# Antibody loops against a SAM-dependent methyltransferase

The target is a SAM-dependent methyltransferase from Betaproteobacteria: MITTTIAELQSALRLLANDIAVSVPWDALHKWAGSNPLAVEHYAQLQGLWNEVWWEANRATPAPAVYLYHGSAKLTLVRESTLDDPPAVALQDLACISVPQ

The starting antibody Fv, with each chain numbered sequentially: VH: EVQLQESGPSLVKPSQTLSLTCSVTGDSVTSGLWSWIRKFPGNKLEYMGYIIFDGDELYHPSLKSRISITRDTSKNQYYLQLNSVTTEDTATYYCARGIPGYWGQGTSVTVSS VL: DIVLTQSPATLSVTPGDSVSLSCRASQSVLSHLHWYQQKSHESPRLLIKYASKLMSGIPSRFSGSGSGTDFTLSINSVETEDFGMYFCQQSLGFIATFGGGTKLEIK

Predicted complex (target, then binder):
């Protein structure tokens, strides 16, 4: 059975593929993950979903980096960081290491 | 270039609310991440929380029950409100942007009867 | 919370000496570690972002290294203007945390 929460997440990532930013409520993320907080494997799965969504429309190029902004209500994903001004954390950094926060 | 300037009272009584204003020029408070940081006597820095470009916020867990960070986009200002202060809230308060790479000059706040 | 432990607490040197300041994280912060200088009566100044990226306008005698849990700020040939407090800060966690600082003072 495919849950509606994964389809909602894919839809948000499709909006991100066509726009600079998208926000996903934590409630939706925790429902998708089945846990709170998100773990390394959930960030890895999110990176994988982003790669797939990007590939659907942009097969000639690798998926651009996605940066995360944390808030109390939602997670905001941004395709381009204004690089002079993080504290945005790259999704690929959270997804590919054995020691995330 | 982005500039930040704190303003507000220098003396607040215990149990009252500390309210500070950060006035921003050179960029919009709807662009990026805007934070409040304080430095206690003894040089300890604490990241209190932030508000981001879409208006969402995140607070230090130890302050969550009594802190609020808000903004007024028409004035290009953002605000700190810290309720129920004690003498342990005596510090220099900074507004800041980003990592942060941009800091205000700081405002000294004393909590005393 | 990610705890950052800076050592030494105080470092007394003569201008011209080369020094290293240590910052150790309680868990990996990857390269999300930043260094600040704060002189008396001034706001903190960002020297190095992301462990090793020197900020524009900062003298090349400053450099940073490390990843994961162990980080170093190096000052090659300390100048009199370099005396003051140095802080490390991580940005991998939800809320940033700062180290306790190292005071660089004249011997």
């Amino acid at each position: 059975m495919i849950t509606t929460t994964i389809a909602e997440l894919q839809s948000a990532l499709r909006l991100l593929a066509n726009d600079i930013a998208v926000s996903v409520p934590w409630d939706a993320l925790h429902k998708w993950a089945g846990s709170n907080p998100l773990a390394v494997e959930h960030y890895a799965q999110l990176q994988g979903l982003w790669n797939e969504v990007w590939w659907e429309a942009n097969r000639a190029t690798p998926a651009p980096a996605v940066y995360l902004y944390h808030g109390s209500a939602k997670l905001t994903l941004v395709r381009e960081s204004t690089l002079d001004d993080p504290p945005a954390v790259a999704l690929q950094d959270l997804a590919c290491i054995s020691v995330p926060q | 270039e982005v500039q930040l300037q704190e303003s507000g009272p220098s003396l607040v009584k215990p149990s009252q609310t500390l309210s500070l204003t950060c006035s921003v020029t050179g960029d919009s408070v709807t662009s990026g991440l805007w934070s409040w940081i304080r430095k206690f006597p003894g040089n300890k820095l604490e990241y209190m929380g932030y508000i981001i470009f879409d208006g969402d916020e995140l607070y230090h867990p130890s302050l969550k029950s009594r802190i609020s960070i808000t903004r007024d986009t028409s004035k290009n200002q953002y605000y700190l409100q810290l309720n129920s202060v004690t003498t342990e809230d005596t510090a220099t308060y900074y507004c800041a942007r980003g990592i942060p790479g941009y800091w205000g000059q700081g405002t000294s706040v004393t909590v005393s009867s | 919370d990610i705890v950052l432990t800076q050592s030494p607490a105080t470092l007394s040197v003569t201008p011209g000496d080369s020094v290293s300041l240590s910052c150790r994280a309680s868990q990996s912060v990857l390269s999300h570690l930043h260094w600040y200088q704060q002189k008396s009566h001034e706001s903190p100044r960002l020297l190095i972002k992301y462990a090793s990226k020197l900020m524009s306008g900062i003298p090349s005698r400053f450099s940073g290294s490390g990843s994961g849990t162990d980080f170093t700020l190096s000052i090659n040939s300390v100048e009199t203007e370099d005396f003051g407090m140095y802080f490390c800060q991580q940005s991998l966690g939800f809320i940033a945390t700062f180290g306790g600082g190292t005071k660089l003072e004249i011997k």

Every structure and binding outcome here is computed, not measured.

## The tyrosines at position 50 and nearby loops

Round 1. With heavy G98→Y, light L30→P and light Y50→F, is predicted binding tightened or loosened?

Result: Loosened, so the starting design remains the parent, the design each round builds on. Light L30 rests against target D93 and I97, while heavy G98 grazes target D85 and P87, and light Y50 grazes target P86 and A88. The variant cannot be placed reliably, and no single mutation can be blamed.

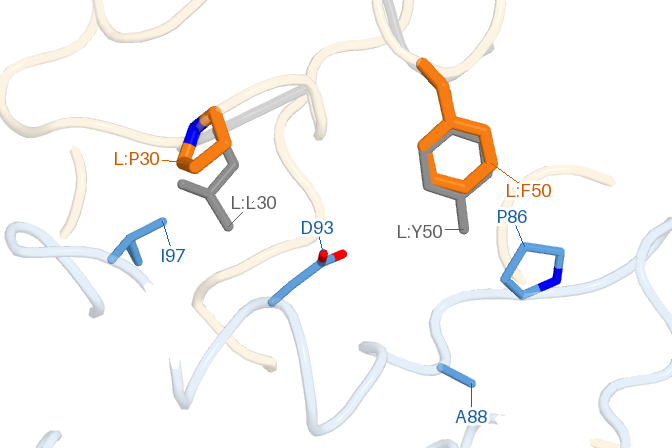
Light L30→P and Y50→F laid onto the parent's pose near target P86, A88, D93 and I97, with old side chains gray, new ones orange and target residues blue. These views use one predicted model apiece and draw its polar contacts as dashes; a bond that most other predictions lack is treated as absent in the text.

Round 2. Is heavy Y50→R predicted to bind at least as well as the parent?

Result: No, it falls far short and is dropped. This CDR-H2 tyrosine lies against target H70 and hydrogen-bonds to its backbone. With arginine, no dependable pose emerges. A flexible, charged side chain is probably a poor substitute for a flat ring with a well-placed hydroxyl.

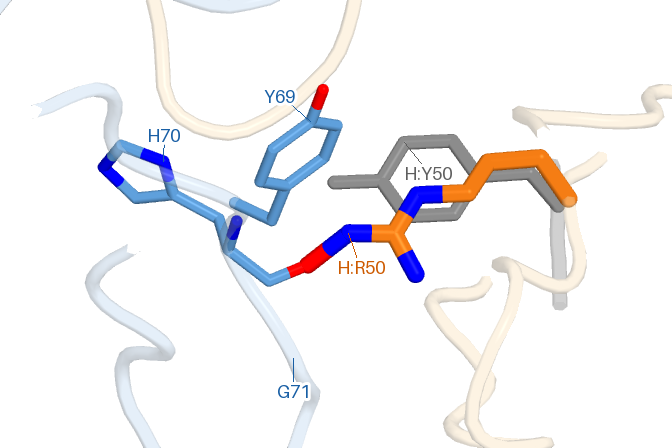
Heavy Y50→R beside target Y69, H70 and G71.

## CDR-L3, CDR-L1 and CDR-H3

Round 3. How does light L92→I affect recognition of the target?

Result: Predicted recognition improves greatly, and this becomes the parent. Leucine touches target V89, whereas isoleucine meets I97 and V99 in the target's C-terminal tail. Light I2 also reaches target P100 and light Q27 bonds to the target S98 backbone, though heavy L58 leaves target G71. Engaging the largely nonpolar tail is the likely benefit.

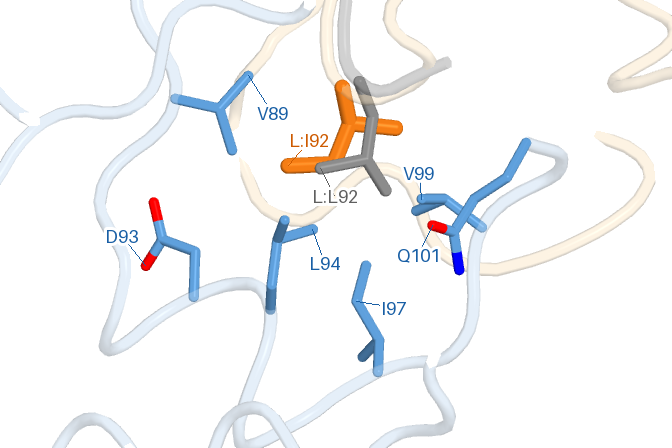
Light L92→I among target V89, D93, L94, I97, V99 and Q101.

Round 4. Do light H32→N, G93→Q and A96→P tighten or loosen the modelled binding?

Result: They tighten it, and all three carry forward. Light N32 keeps the histidine's hydrogen bond to target D93. Light Q93 bonds to the target P100 backbone, where glycine only brushed target V99. Light 96 makes no lasting contact either way.

Light I92 adds contacts with target D93 and L94 and a backbone bond to Q101, while heavy D54 loses target T76 and light I2 loses target P100. A firmer hold on the tail may explain the gain, but the credit is shared.

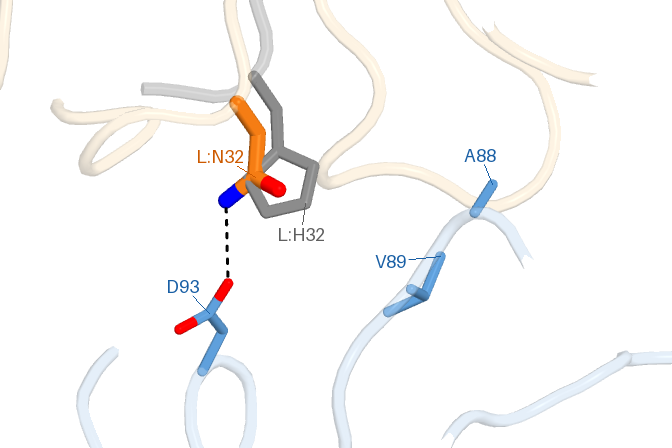
Light H32→N near target A88, V89 and D93.

Round 5. Should heavy I99→R with light V29→I at least equal the parent in predicted binding?

Result: Yes, the pair surpasses it and makes the new parent. Heavy R99 skims target P86 through V89, where isoleucine reached only A88, and light I29 now just reaches target I97. The clearer changes lie elsewhere: the heavy L33 backbone bonds to target D84, heavy R97 to the target L83 backbone, and heavy G101 to target D85, backbone to backbone. The pair may help indirectly, by seating the heavy chain against this acidic loop.

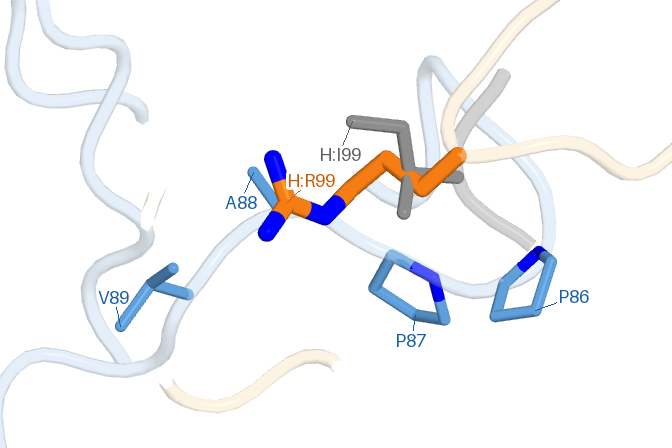
Heavy I99→R alongside target P86, P87, A88 and V89.

## Around the target's 69–74 and 83–89 stretches

Round 6. What do heavy F53→L, heavy D56→W and light S91→N do to recognition?

Result: Predicted recognition suffers badly, and the parent stays. Heavy F53 lies against target Y69, T76 and L83. Heavy D56 hydrogen-bonds to target S72 and the S72–K74 backbone, and forms a salt bridge with K74. Light S91 only grazes target V89. The variant has no trustworthy pose. Tryptophan could hardly reproduce the aspartate's polar network, though the other mutations may also hurt.

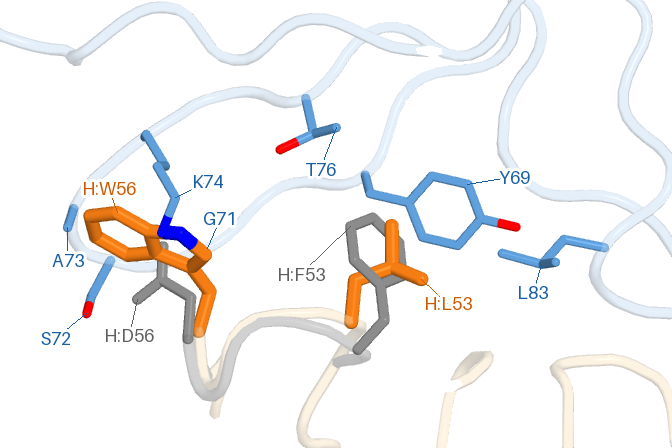
Heavy D56→W and F53→L laid onto the parent's pose near target Y69, G71–K74, T76 and L83.

Round 7. With heavy L33→P, is binding expected to tighten or loosen?

Result: Loosen, by the look of it, so leucine stays. Proline keeps this CDR-H1 position's contact with target Y69 but loses the backbone bond to target D84. New contacts, heavy F53 with target V78 and light I2 with target V99, do not compensate. Proline lacks a backbone NH and restricts loop shape, and either could matter.

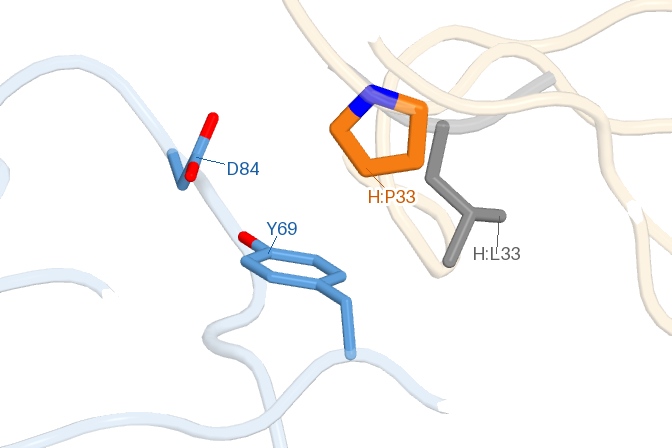
Heavy L33→P near target Y69 and D84.

Round 8. Does heavy G101→V keep up with the parent's computed binding?

Result: Yes, it matches it, but is not adopted. Glycine's backbone bond to target D85 gives way to valine resting against the same residue, and light I2 regains target P100. The exchange appears to be even.

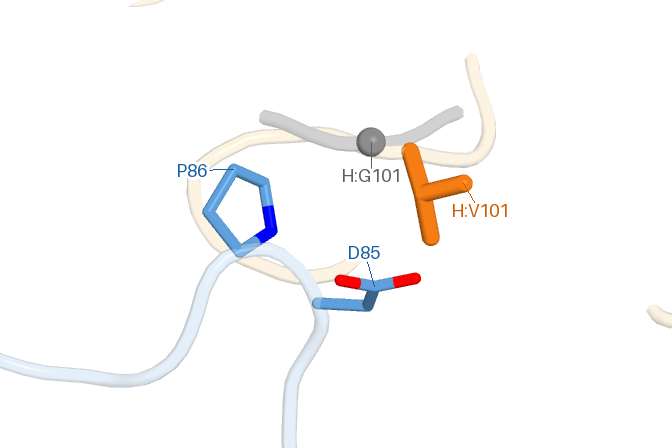
Heavy G101→V beside target D85 and P86.

Round 9. How well is the target recognised with light S91→D and F94→L?

Result: Far less well in the prediction, and both are discarded. Light F94 nestles among target L68, H70, V89, L94 and Q101, with a backbone bond to Q101, while light S91 sits at the edge of target V89. The variant finds no convincing placement. Leucine may underfill the ring's pocket, or aspartate may bury a charge beside nonpolar residues; this round cannot separate the two.

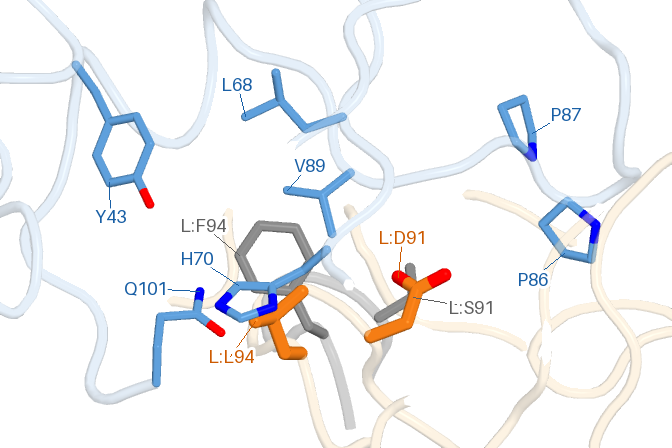
Light F94→L and S91→D laid onto the parent's pose near target Y43, L68, H70, P86, P87, V89 and Q101.

## CDR-L1 and the heavy-chain loops

Round 10. Does light L30→F tighten or loosen predicted binding?

Result: Seemingly neither, and the parent is kept. Phenylalanine preserves leucine's contacts with target D93 and I97 and adds C96, while light I2 touches target P100. There seems to be room for a ring here, but little reward.

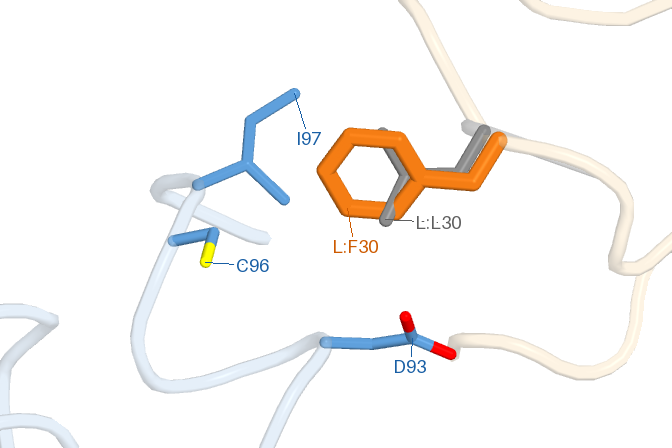
Light L30→F against target D93, C96 and I97.

Round 11. Is heavy D56→N expected to bind as well as the parent?

Result: No, it falls short and is set aside. Asparagine still bonds to the backbone of target S72 and K74, but loses the bonds to the A73 backbone and S72 side chain, along with the K74 salt bridge. Heavy L33 and G101 also lose their bonds to target D84 and D85, while heavy D54 regains target T76. A carboxylate, with both oxygens accepting hydrogen bonds, probably suits this turn better than an amide.

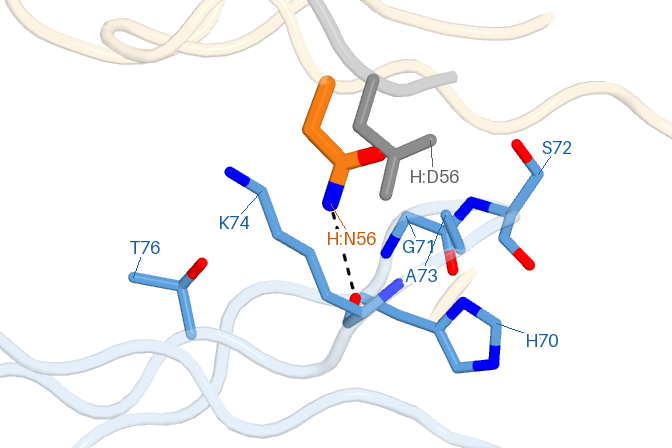
Heavy D56→N beside target H70–K74 and T76.

Round 12. What is the effect on recognition of heavy G101→M with light L30→F?

Result: Predicted recognition looks essentially the same, so neither is kept. Heavy M101 retains the backbone bond to target D85 and also leans against it. Light F30 again adds target C96, and heavy R99 settles against target A88. Heavy L33 loses its bond to target D84 at no evident net cost, so that bond alone may not explain round 7.

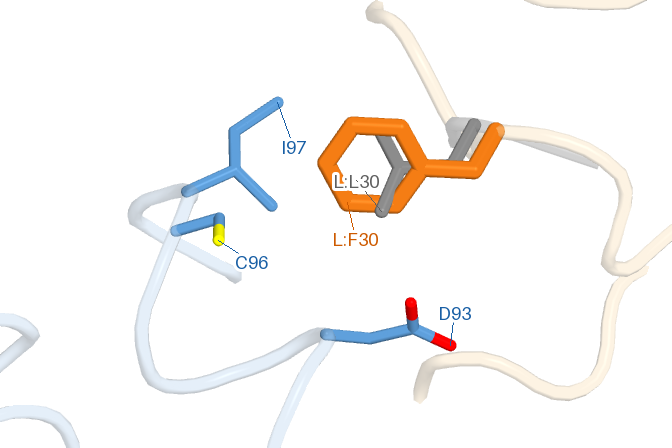
Light L30→F near target D93, C96 and I97.

Round 13. With heavy R99→A and light I29→Y, does modelled binding tighten or loosen?

Result: It loosens sharply, and the parent stands. Heavy A99 still skims target P86 and P87 but no longer A88 or V89. Light Y29 brushes target I97 much as isoleucine does, and light K49 stops resting against target D85. These small changes do not explain so large a drop. Either position may support loop shape.

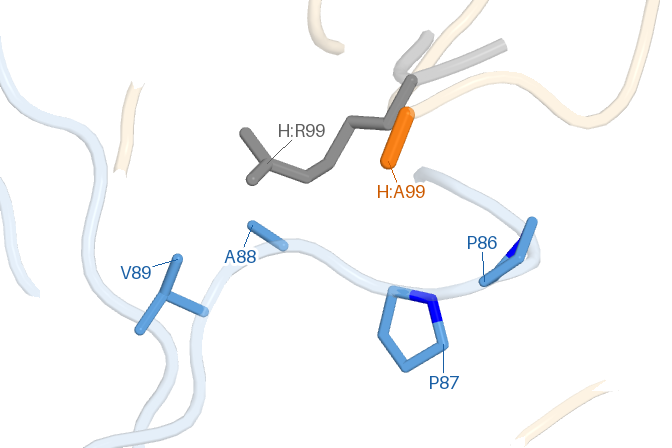
Heavy R99→A alongside target P86, P87, A88 and V89.

## CDR-L3 and CDR-H2

Round 14. Does light I92→L reach the parent's level of predicted binding?

Result: Yes, it matches it, though isoleucine stays. Leucine holds target L94 and V99 while giving up D93 and the backbone bond to Q101. Why does undoing round 3 cost so little? Leucine now reaches the tail, perhaps because the mutations adopted since then position the loop for either side chain.

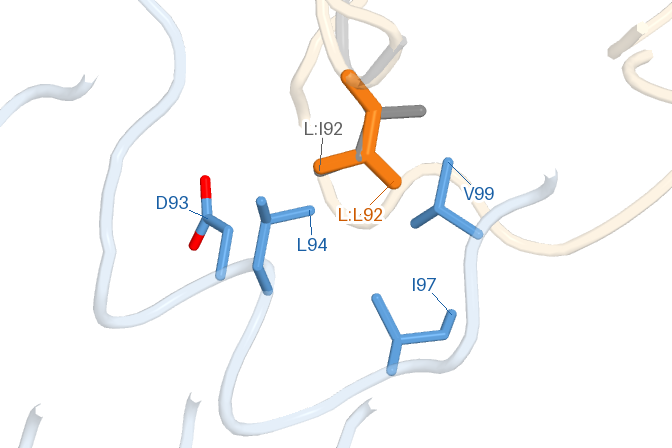
Light I92→L among target D93, L94, I97 and V99.

Round 15. How does heavy I52→M change recognition?

Result: Hardly at all in the prediction, and the parent is retained. Both side chains lie against target Y69, suggesting that either nonpolar shape serves. Heavy G101 loses its bond to target D85 without apparent penalty.

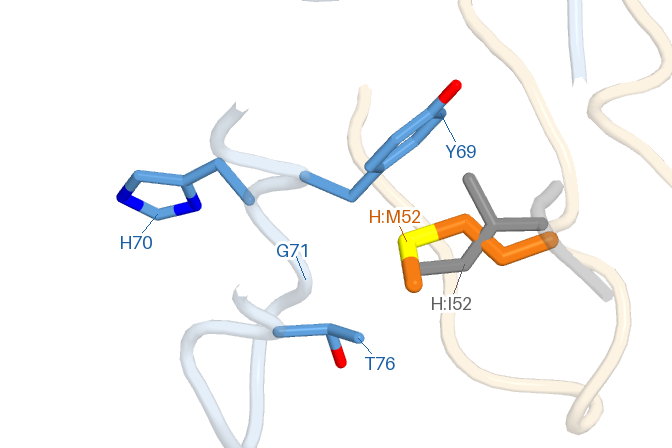
Heavy I52→M near target Y69, H70, G71 and T76.

Round 16. Do heavy E57→A and light I92→L tighten or loosen computed binding?

Result: Seemingly neither, so they are not carried forward. Heavy A57 still bonds to target S72 through its backbone, which needs no glutamate. Light L92 keeps only target V99, and heavy R99 gains a closer contact with target A88. Heavy D56 loses its bond to the target S72 side chain and its K74 salt bridge, hinting that its bonds to the target backbone matter more.

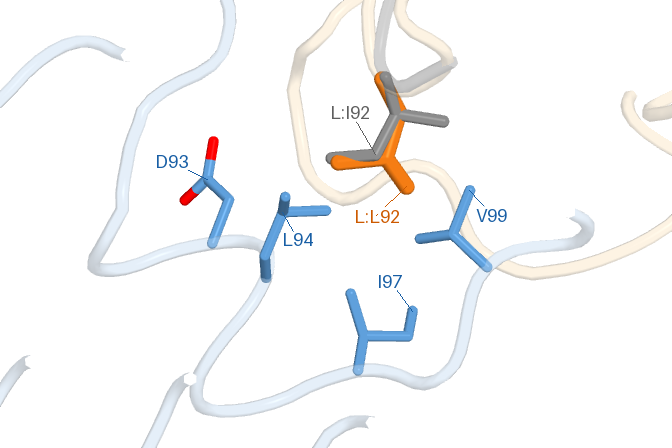
Light I92→L near target D93, L94, I97 and V99.

## What the predictions favor

The best design comes from round 5 and is predicted to bind far better than the start. It carries heavy I99→R and light V29→I, H32→N, L92→I, G93→Q and A96→P.

Its sequence: VH: EVQLQESGPSLVKPSQTLSLTCSVTGDSVTSGLWSWIRKFPGNKLEYMGYIIFDGDELYHPSLKSRISITRDTSKNQYYLQLNSVTTEDTATYYCARGRPGYWGQGTSVTVSS VL: DIVLTQSPATLSVTPGDSVSLSCRASQSILSNLHWYQQKSHESPRLLIKYASKLMSGIPSRFSGSGSGTDFTLSINSVETEDFGMYFCQQSIQFIPTFGGGTKLEIK

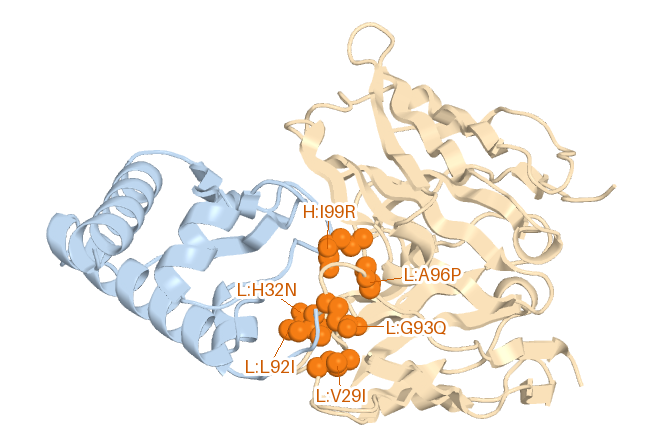
The final complex, with the target pale blue, the binder pale orange and side chains that differ from the start as orange spheres.

Around target Y69–K74, the predictions favor tyrosine at heavy 50 against H70, aspartate at heavy 56 for the turn's backbone, and nonpolar cover for Y69 from heavy 33, 52 and 53. At the target's tail, they favor isoleucine or leucine at light 92 reaching V99, with light Q93 bonding alongside, light N32 holding target D93 and light F94 filling the neighbouring pocket. The target's acidic D84 and D85 meet positive partners in heavy R97 and light K49, though neither is varied here.

Heavy 52, 57 and 101 and light 30 accept the conservative or side-chain-sparing roles seen above, with the tolerated substitutions bringing no predicted gain. The predictions argue against arginine at heavy 50, proline at heavy 33 and asparagine at heavy 56. Heavy F53, heavy R99, light I29, light S91 and light F94 are also best kept, although the evidence for each comes only from combined mutations.